User: What is the starting design, and how does it sit on its target?

Expert: It is an antibody Fv against a lipocalin-like domain-containing protein from Planctomycetia.

Target: MAIYVGIWKINEDDQYATYEFGPNEDRVGVVRVAKEDGSTEVITEVPDDEKRAYSPCARRKLLLHWRKQEFPDKTCFAS

Starting design: VH: QVQLQQSGAELVKPGASVKLSCKASGYTFTDRKIYWVKQRPGQGLEWIGEIDPEDGETNFNEKFKSKATLTVDKSSSTAYMQLSSLTSEDSAVYYCTRGPFLVYWGQGTLVTVSA VL: DIQMTQSPASLSVSVGETVTITCRASENIGKHLAWYQQKQGKSPQLLVYAASFLFDGVPSRFSGSGSGTQYSLKINSLQSEDFGSYYCQHKYGSTTTFGGGTKLEIK

Folding the sequences together gives this model.
């Protein structure tokens, strides 16, 4: 089954890049990636996502970007 | 840097229409929705509606469905709002802002409806 | 539709005081709540997102809190530049709802 997760940057400072993520811009959770070590933290899950299908995808994509030392304004996960 | 530049103030007569513009720069225009917000003098913020510049899909606050029409021009990275059948209740500052969180706002356009 | 009830509608305070503004949602909104500041004659500015996270550049005297249906914005040691209007906002699906606003005035 294909899944799409849009990932949009809200905020960035010296320590973190913080993103909204979800199947579309109207249904988003919040996740951040630490610049020091690439660790991710889900701050809020996507609304009505009891299976938590979206946050693992966003975390993986942001880790991949961190490994390249990049924090794009918009990215996505698609499988 | 992201900017939303709105058109200048409008003085219009009751019953007329006005078309406001919001030019986006500093990002890929089709990546984010544009929201429109009304604020009457001394009053709070009211959401009018939103448009997805990728496909032109709109959603409206029910109160504004018959008042406002939202469009975009991808080639100029500009969103438009037309307000029709103007009355004194439409005199307000109108903002455009970029979603989903409203970090970037235009400077606002004052519309004055006066006989 | 989710209704947002913001209180107080206005507040008269002195520099140095601590202020708390509240916003109540008609149903659980899961911390999908933002706070905005609007100074006289200016566009709104994002202060807090996800109920409690300060946007970059916002002074640490601002803090947001809450969960479920009850949310608060607190301003410790109020400064002269903090006077203005404050709005909570919830976005869920294709509907956006602002609270009625709180006007913060010098006593």
């Amino acid at each position: 089954m294909a899944i799409y997760v849009g990932i949009w940057k809200i905020n960035e400072d010296d320590q973190y890049a913080t993103y909204e993520f979800g199947p579309n811009e109207d249904r988003v959770g919040v996740v951040r990636v630490a610049k020091e070590d690439g660790s991710t933290e889900v701050i809020t899950e996507v609304p009505d996502d009891e299976k938590r299908a979206y946050s693992p995808c966003a975390r993986r994509k942001l880790l991949l970007h961190w490994r390249k030392q990049e924090f794009p304004d918009k990215t996505c996960f698609a499988s | 840097q992201v900017q939303l530049q709105q058109s200048g103030a409008e003085l219009v007569k009751p019953g007329a229409s006005v078309k406001l513009s919001c030019k986006a720069s500093g990002y890929t225009f089709t990546d984010r929705k544009i929201y429109w917000v009304k604020q009457r003098p001394g009053q709070g913020l009211e959401w009018i509606g939103e448009i997805d510049p990728e496909d032109g899909e709109t959603n409206f606050n029910e109160k504004f469905k018959s008042k406002a029409t939202l469009t975009v021009d991808k080639s100029s990275s500009t969103a438009y709002m037309q307000l029709s059948s103007l009355t004194s209740e439409d005199s307000a500052v109108y903002y455009c802002t970029r979603g989903p969180f409203l970090v970037y706002w235009g400077q606002g356009t004052l519309v004055t409806v006066s006989a | 539709d989710i209704q947002m009830t913001q209180s107080p509608a206005s507040l008269s305070v002195s520099v140095g005081e601590t202020v708390t503004i509240t916003c109540r949602a008609s149903e659980n909104i899961g911390k999908h709540l933002a706070w905005y500041q609007q100074k006289q004659g200016k566009s709104p500015q994002l202060l807090v997102y996800a109920a409690s996270f300060l946007f970059d550049g916002v002074p640490s005297r601002f803090s947001g809190s809450g969960s479920g249906t009850q949310y608060s914005l607190k301003i410790n040691s109020l400064q002269s530049e903090d006077f203005g209007s404050y709005y909570c906002q919830h976005k869920y699906g294709s509907t956006t709802t602002f609270g009625g606003g709180t006007k913060l005035e010098i006593k």

Numbering is sequential along each chain. All structures and outcomes here are model predictions, not experimental results.

VH lies against the target's Trp8, Ile10, Glu20, Glu25 and Asp73. VL covers strand residues Ile10, Asn11, Thr18 and Ile43, plus the loop at Pro47. Both chains reach the target's Asp26.

User: What does the first step, VL serine 94 to threonine, do?

Expert: Predicted affinity is essentially unchanged. Either side chain only grazes the target's Asp26, so the extra methyl adds no new contact.

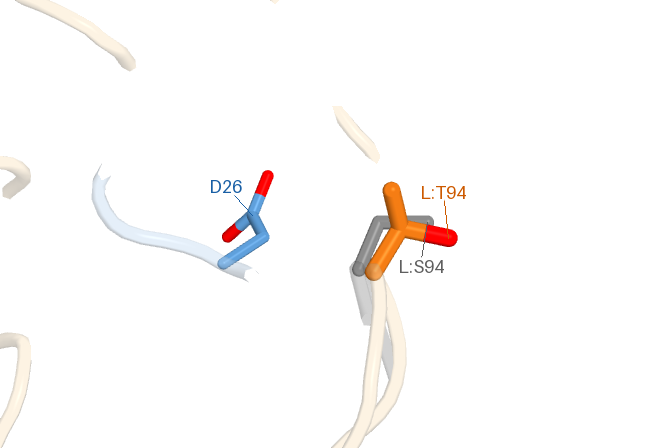
VL serine 94 to threonine near Asp26, with the old side chain gray, the new one orange and target residues blue. These views use one predicted model apiece and draw its polar contacts as dashes; a bond that most other predictions lack is treated as absent in the text.

User: And VH glycine 99 to tyrosine?

Expert: This is computed to be unfavorable. The CDR-H3 glycine just brushes the target's Glu25, and with tyrosine no reliable pose emerges. The loop may lack room for a ring.

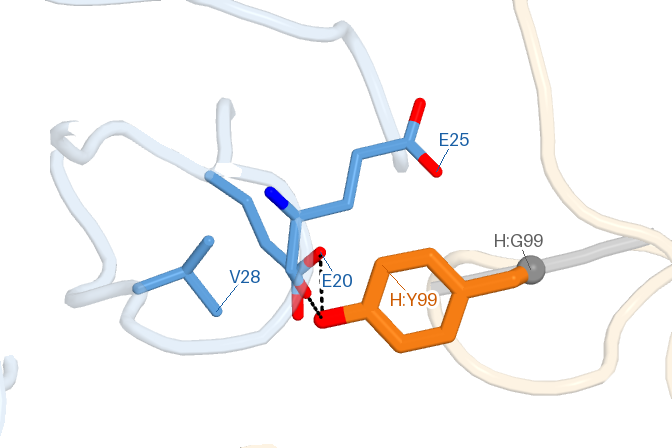
VH glycine 99 to tyrosine, with the target's Glu20, Glu25 and Val28.

User: What about VL phenylalanine 55 to histidine?

Expert: Predicted affinity falls. Phenylalanine rests against the target's Asn11 from CDR-L2. The histidine complex cannot be modelled with confidence, but a smaller, more polar ring plausibly packs less well.

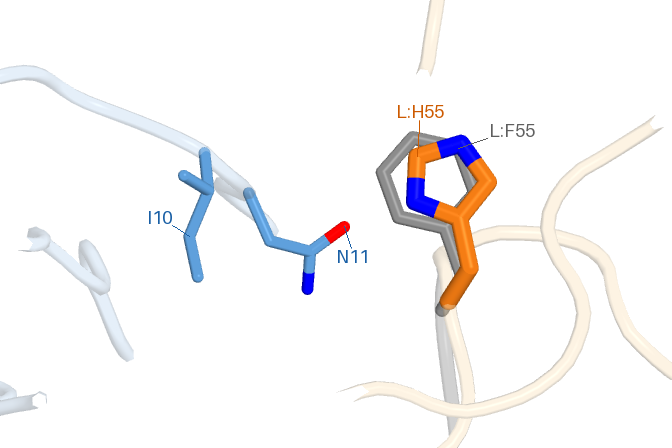
VL phenylalanine 55 to histidine, with the target's Ile10 and Asn11.

User: VH proline 100 to tyrosine?

Expert: It is computed to be about neutral. Proline lies against the target's Glu20 and Glu25, tyrosine against Glu20 and Val28. VH Arg32 trades its bonds to Lys9 and Asp73 for salt bridges with Glu20 and Glu25, perhaps an even exchange.

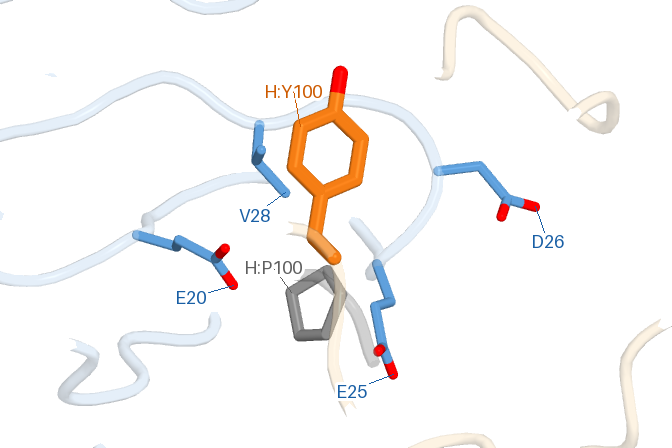
VH proline 100 to tyrosine, with the target's Glu20, Glu25, Asp26 and Val28.

User: VL leucine 54 to glycine?

Expert: Predicted binding holds steady. Both residues hardly reach the target's Asn11, so the leucine side chain seems to contribute little.

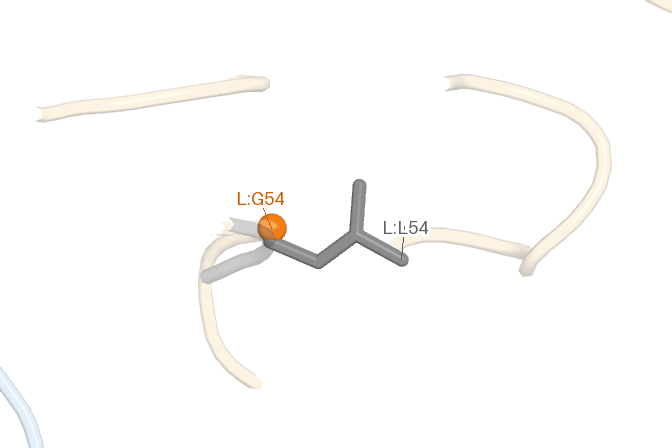
VL leucine 54 to glycine, with no target residue close enough to draw.

User: How does VL glycine 93 to asparagine fare?

Expert: It is predicted to improve binding and becomes the running best. Both CDR-L3 residues make the same backbone hydrogen bond to the target's Asp26, so local contacts don't explain the gain. Elsewhere, VL Asp56 no longer sits close to the target's Asp13, possibly easing repulsion.

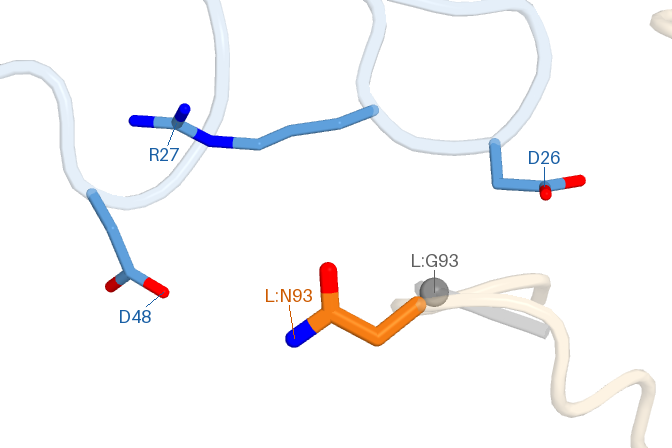
VL glycine 93 to asparagine, with the target's Asp26, Arg27 and Asp48.

User: With Asn93 in place, what about VL tyrosine 49 to alanine?

Expert: Predicted affinity falls sharply. This framework tyrosine spreads over the target's Ile10, Asn11 and Thr18 and hydrogen-bonds to Asn11. Alanine yields no dependable pose, presumably because a methyl can replace neither the ring's surface nor its hydroxyl.

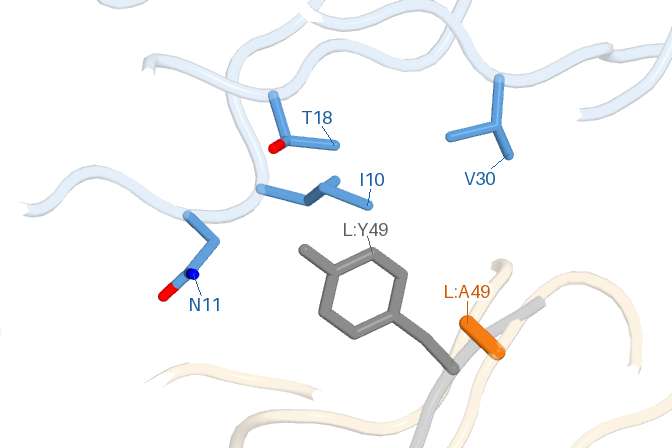
VL tyrosine 49 to alanine, with the target's Ile10, Asn11, Thr18 and Val30.

User: VL tyrosine 92 to glycine?

Expert: That is computed to be strongly unfavorable. Tyrosine leans on the target's Pro47 and hydrogen-bonds to Asp48, while glycine leaves the binding mode uncertain. Removing the side chain probably costs packing and may loosen CDR-L3.

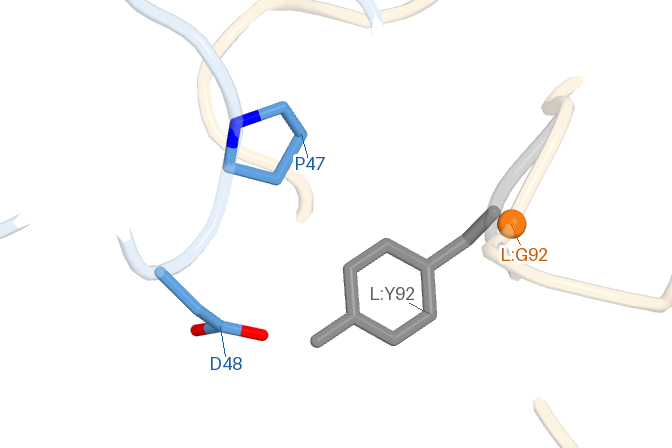
VL tyrosine 92 to glycine, with the target's Pro47 and Asp48.

User: VH arginine 32 to lysine?

Expert: Predicted affinity barely moves. Both CDR-H1 side chains lie against the target's Trp8. Lysine gives up arginine's bonds to Asp73 but forms a salt bridge with Glu20, and VH Phe101 gains contact with Val28. Either acid appears to serve as a partner.

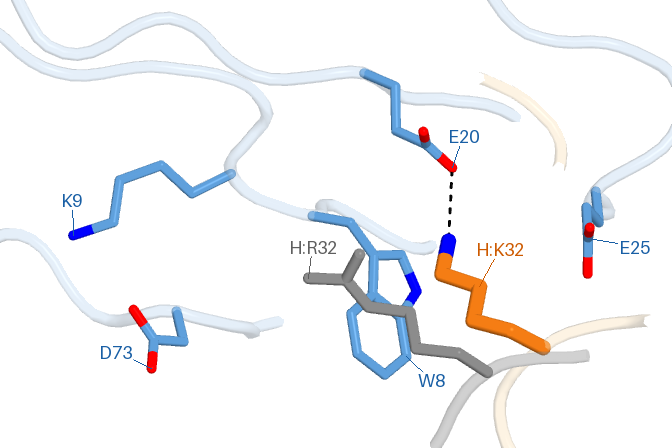
VH arginine 32 to lysine, with the target's Trp8, Lys9, Glu20, Glu25 and Asp73.

User: VH lysine 33 to tyrosine?

Expert: Predicted affinity rises greatly, making this the running best. Tyrosine keeps lysine's packing and backbone hydrogen bond with the target's Glu25, and nearby VH Tyr35 gains a hydrogen bond to that glutamate. Salt bridges from VH position 33 to Asp26 and from VH Asp31 to Lys74 disappear. A snugger fit around Glu25 may outweigh these charge pairs, which often contribute little when exposed to water.

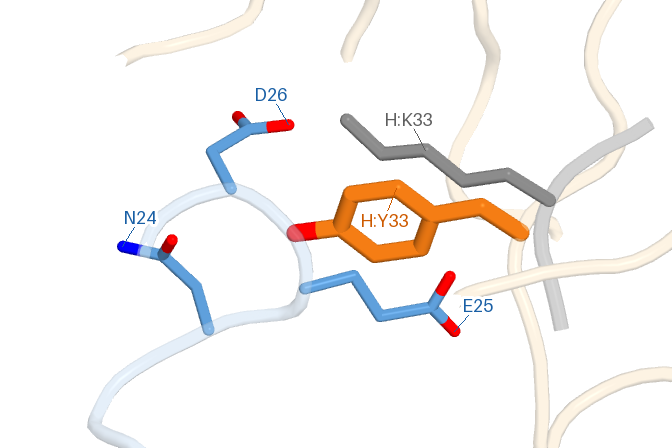
VH lysine 33 to tyrosine, with the target's Asn24, Glu25 and Asp26.

User: On that design, VH phenylalanine 101 to tyrosine?

Expert: The substitution is computed to be favorable and joins Asn93 and Tyr33 in the running best. Both rings sit on the target's Ile10 and Glu20, with a backbone hydrogen bond to Glu20, while VL His32 loses contact with Thr44. A hydroxyl might suit this partly polar patch, but no new bond accounts for the gain.

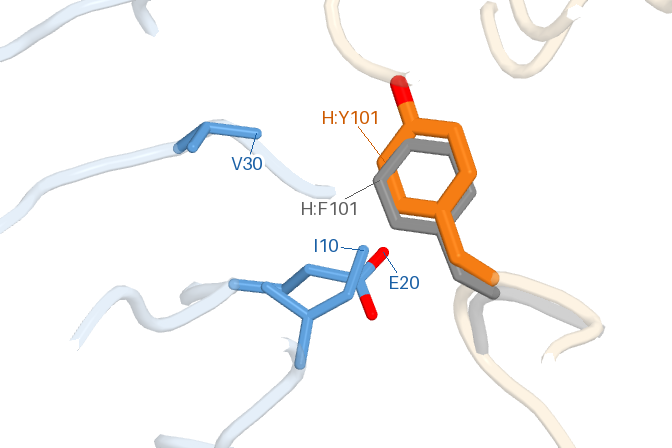
VH phenylalanine 101 to tyrosine, with the target's Ile10, Glu20 and Val30.

User: VH tyrosine 33 to methionine?

Expert: It is predicted to impair binding severely. Methionine retains the packing and backbone bond with the target's Glu25, but VH Tyr35 loses its hydrogen bond there, outweighing any relief as VH Asp31 parts from the target's Asp73, it seems. Lysine also lacks that Tyr35 bond, suggesting the ring organizes this site better than a flexible chain.

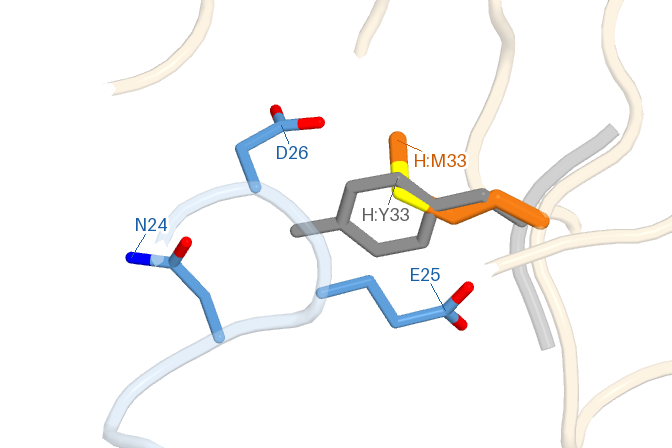
VH tyrosine 33 to methionine, with the target's Asn24, Glu25 and Asp26.

User: VL phenylalanine 55 to tyrosine?

Expert: The computed effect is negligible. Tyrosine rests on the target's Asn11 as phenylalanine does, and VL Leu54 adds a backbone hydrogen bond to it. Given histidine's result, a six-membered aromatic ring seems preferred, with the hydroxyl optional.

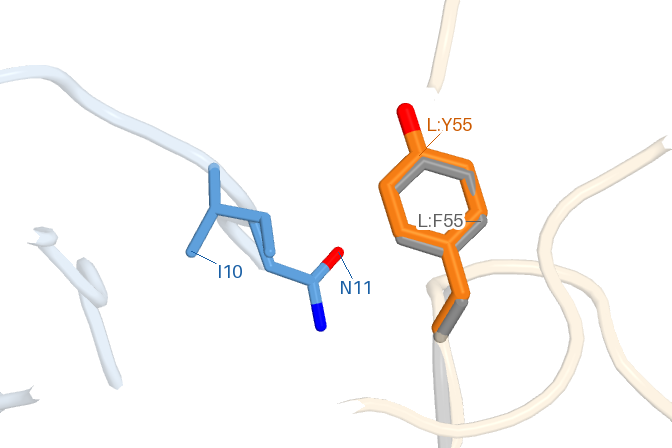
VL phenylalanine 55 to tyrosine, with the target's Ile10 and Asn11.

User: VL alanine 50 to methionine?

Expert: Predicted affinity falls steeply. Alanine only skims the target's Val30, Ile43 and Thr44, whereas methionine presses on Val30 and Thr44. New bonds appear elsewhere, including a salt bridge from VH Arg98 to Asp73, but VL His32 loses its hydrogen bonds to the backbone of Val28 and Glu45. The added bulk probably disturbs a close fit.

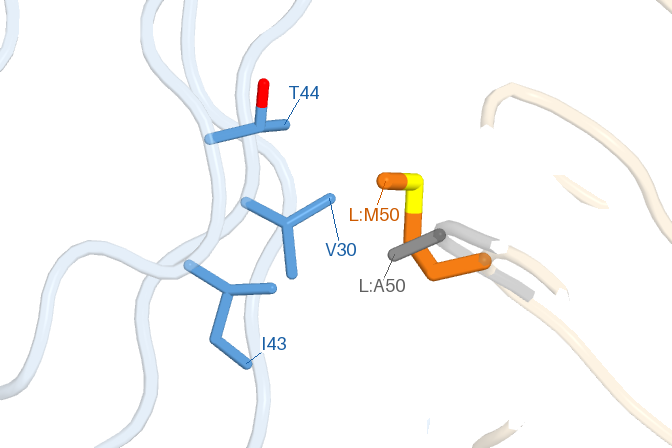
VL alanine 50 to methionine, with the target's Val30, Ile43 and Thr44.

User: VL tyrosine 92 to proline?

Expert: Binding is predicted to stay much the same. Proline loses the hydrogen bond to the target's Asp48 but still packs against Pro47. Set beside glycine, this suggests that a ring's packing or restraint on the loop matters more than the hydroxyl.

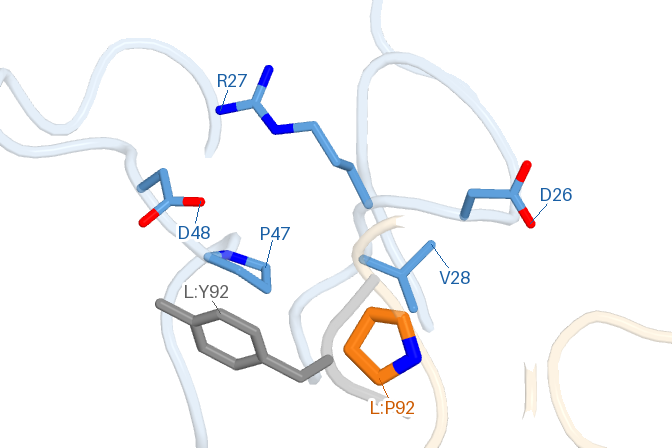
VL tyrosine 92 to proline, with the target's Asp26, Arg27, Val28, Pro47 and Asp48.

User: VH asparagine 59 to tyrosine?

Expert: This too is computed to be neutral. The CDR-H2 asparagine hydrogen-bonds to the target's Asp26, which tyrosine scarcely contacts, so that bond looks dispensable.

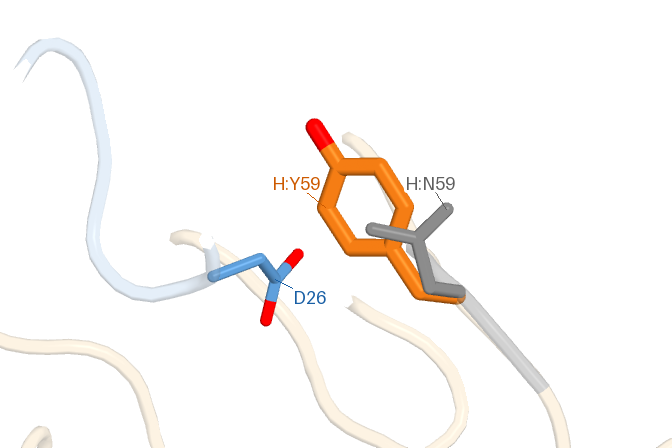
VH asparagine 59 to tyrosine, with the target's Asp26.

User: VL glycine 30 to serine?

Expert: Predicted affinity stays level. Both CDR-L1 residues are at the fringe of the target's Thr44, and VL His32 regains contact with that threonine without evident benefit.

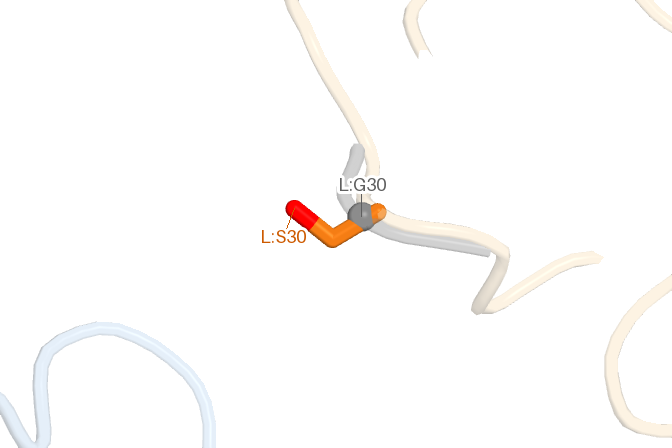
VL glycine 30 to serine, with no target residue close enough to draw.

User: Which design comes out best overall?

Expert: The one carrying VL glycine 93 to asparagine, VH lysine 33 to tyrosine and VH phenylalanine 101 to tyrosine. Its interface is confidently modelled, and its predicted binding is far better than the starting design's.

Final design: VH: QVQLQQSGAELVKPGASVKLSCKASGYTFTDRYIYWVKQRPGQGLEWIGEIDPEDGETNFNEKFKSKATLTVDKSSSTAYMQLSSLTSEDSAVYYCTRGPYLVYWGQGTLVTVSA VL: DIQMTQSPASLSVSVGETVTITCRASENIGKHLAWYQQKQGKSPQLLVYAASFLFDGVPSRFSGSGSGTQYSLKINSLQSEDFGSYYCQHKYNSTTTFGGGTKLEIK

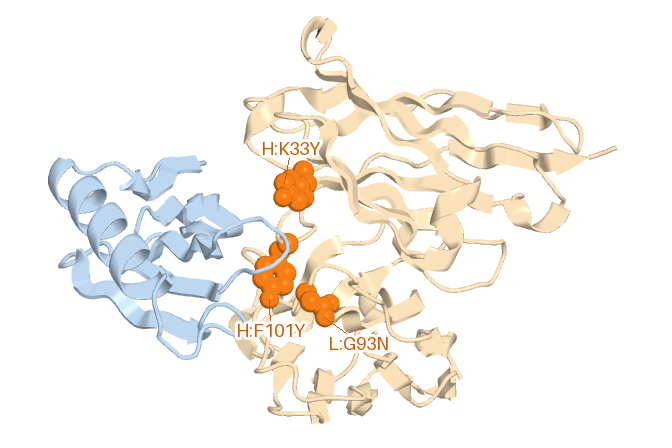
The final complex, target pale blue and binder pale orange, with side chains that differ from the start as orange spheres.

User: So what does this target want from a binder?

Expert: The predictions favor aromatic packing supported by hydrogen bonds. In VH, that means Tyr33 and Tyr35 at the target's Glu25, and Tyr101 over Ile10 and Glu20, with arginine or lysine at 32 beside Trp8 and a nearby acid. In VL, they favor Tyr49 and phenylalanine or tyrosine at 55 around Asn11, tyrosine or proline at 92 against Pro47, and asparagine over glycine at 93. VL 30, 54 and 94 and VH 59 and 100 tolerate the substitutions tried.

They argue against bulk at VH 99 or VL 50, flexible chains at VH 33, histidine at VL 55, and stripping the side chain from VL 49 or 92.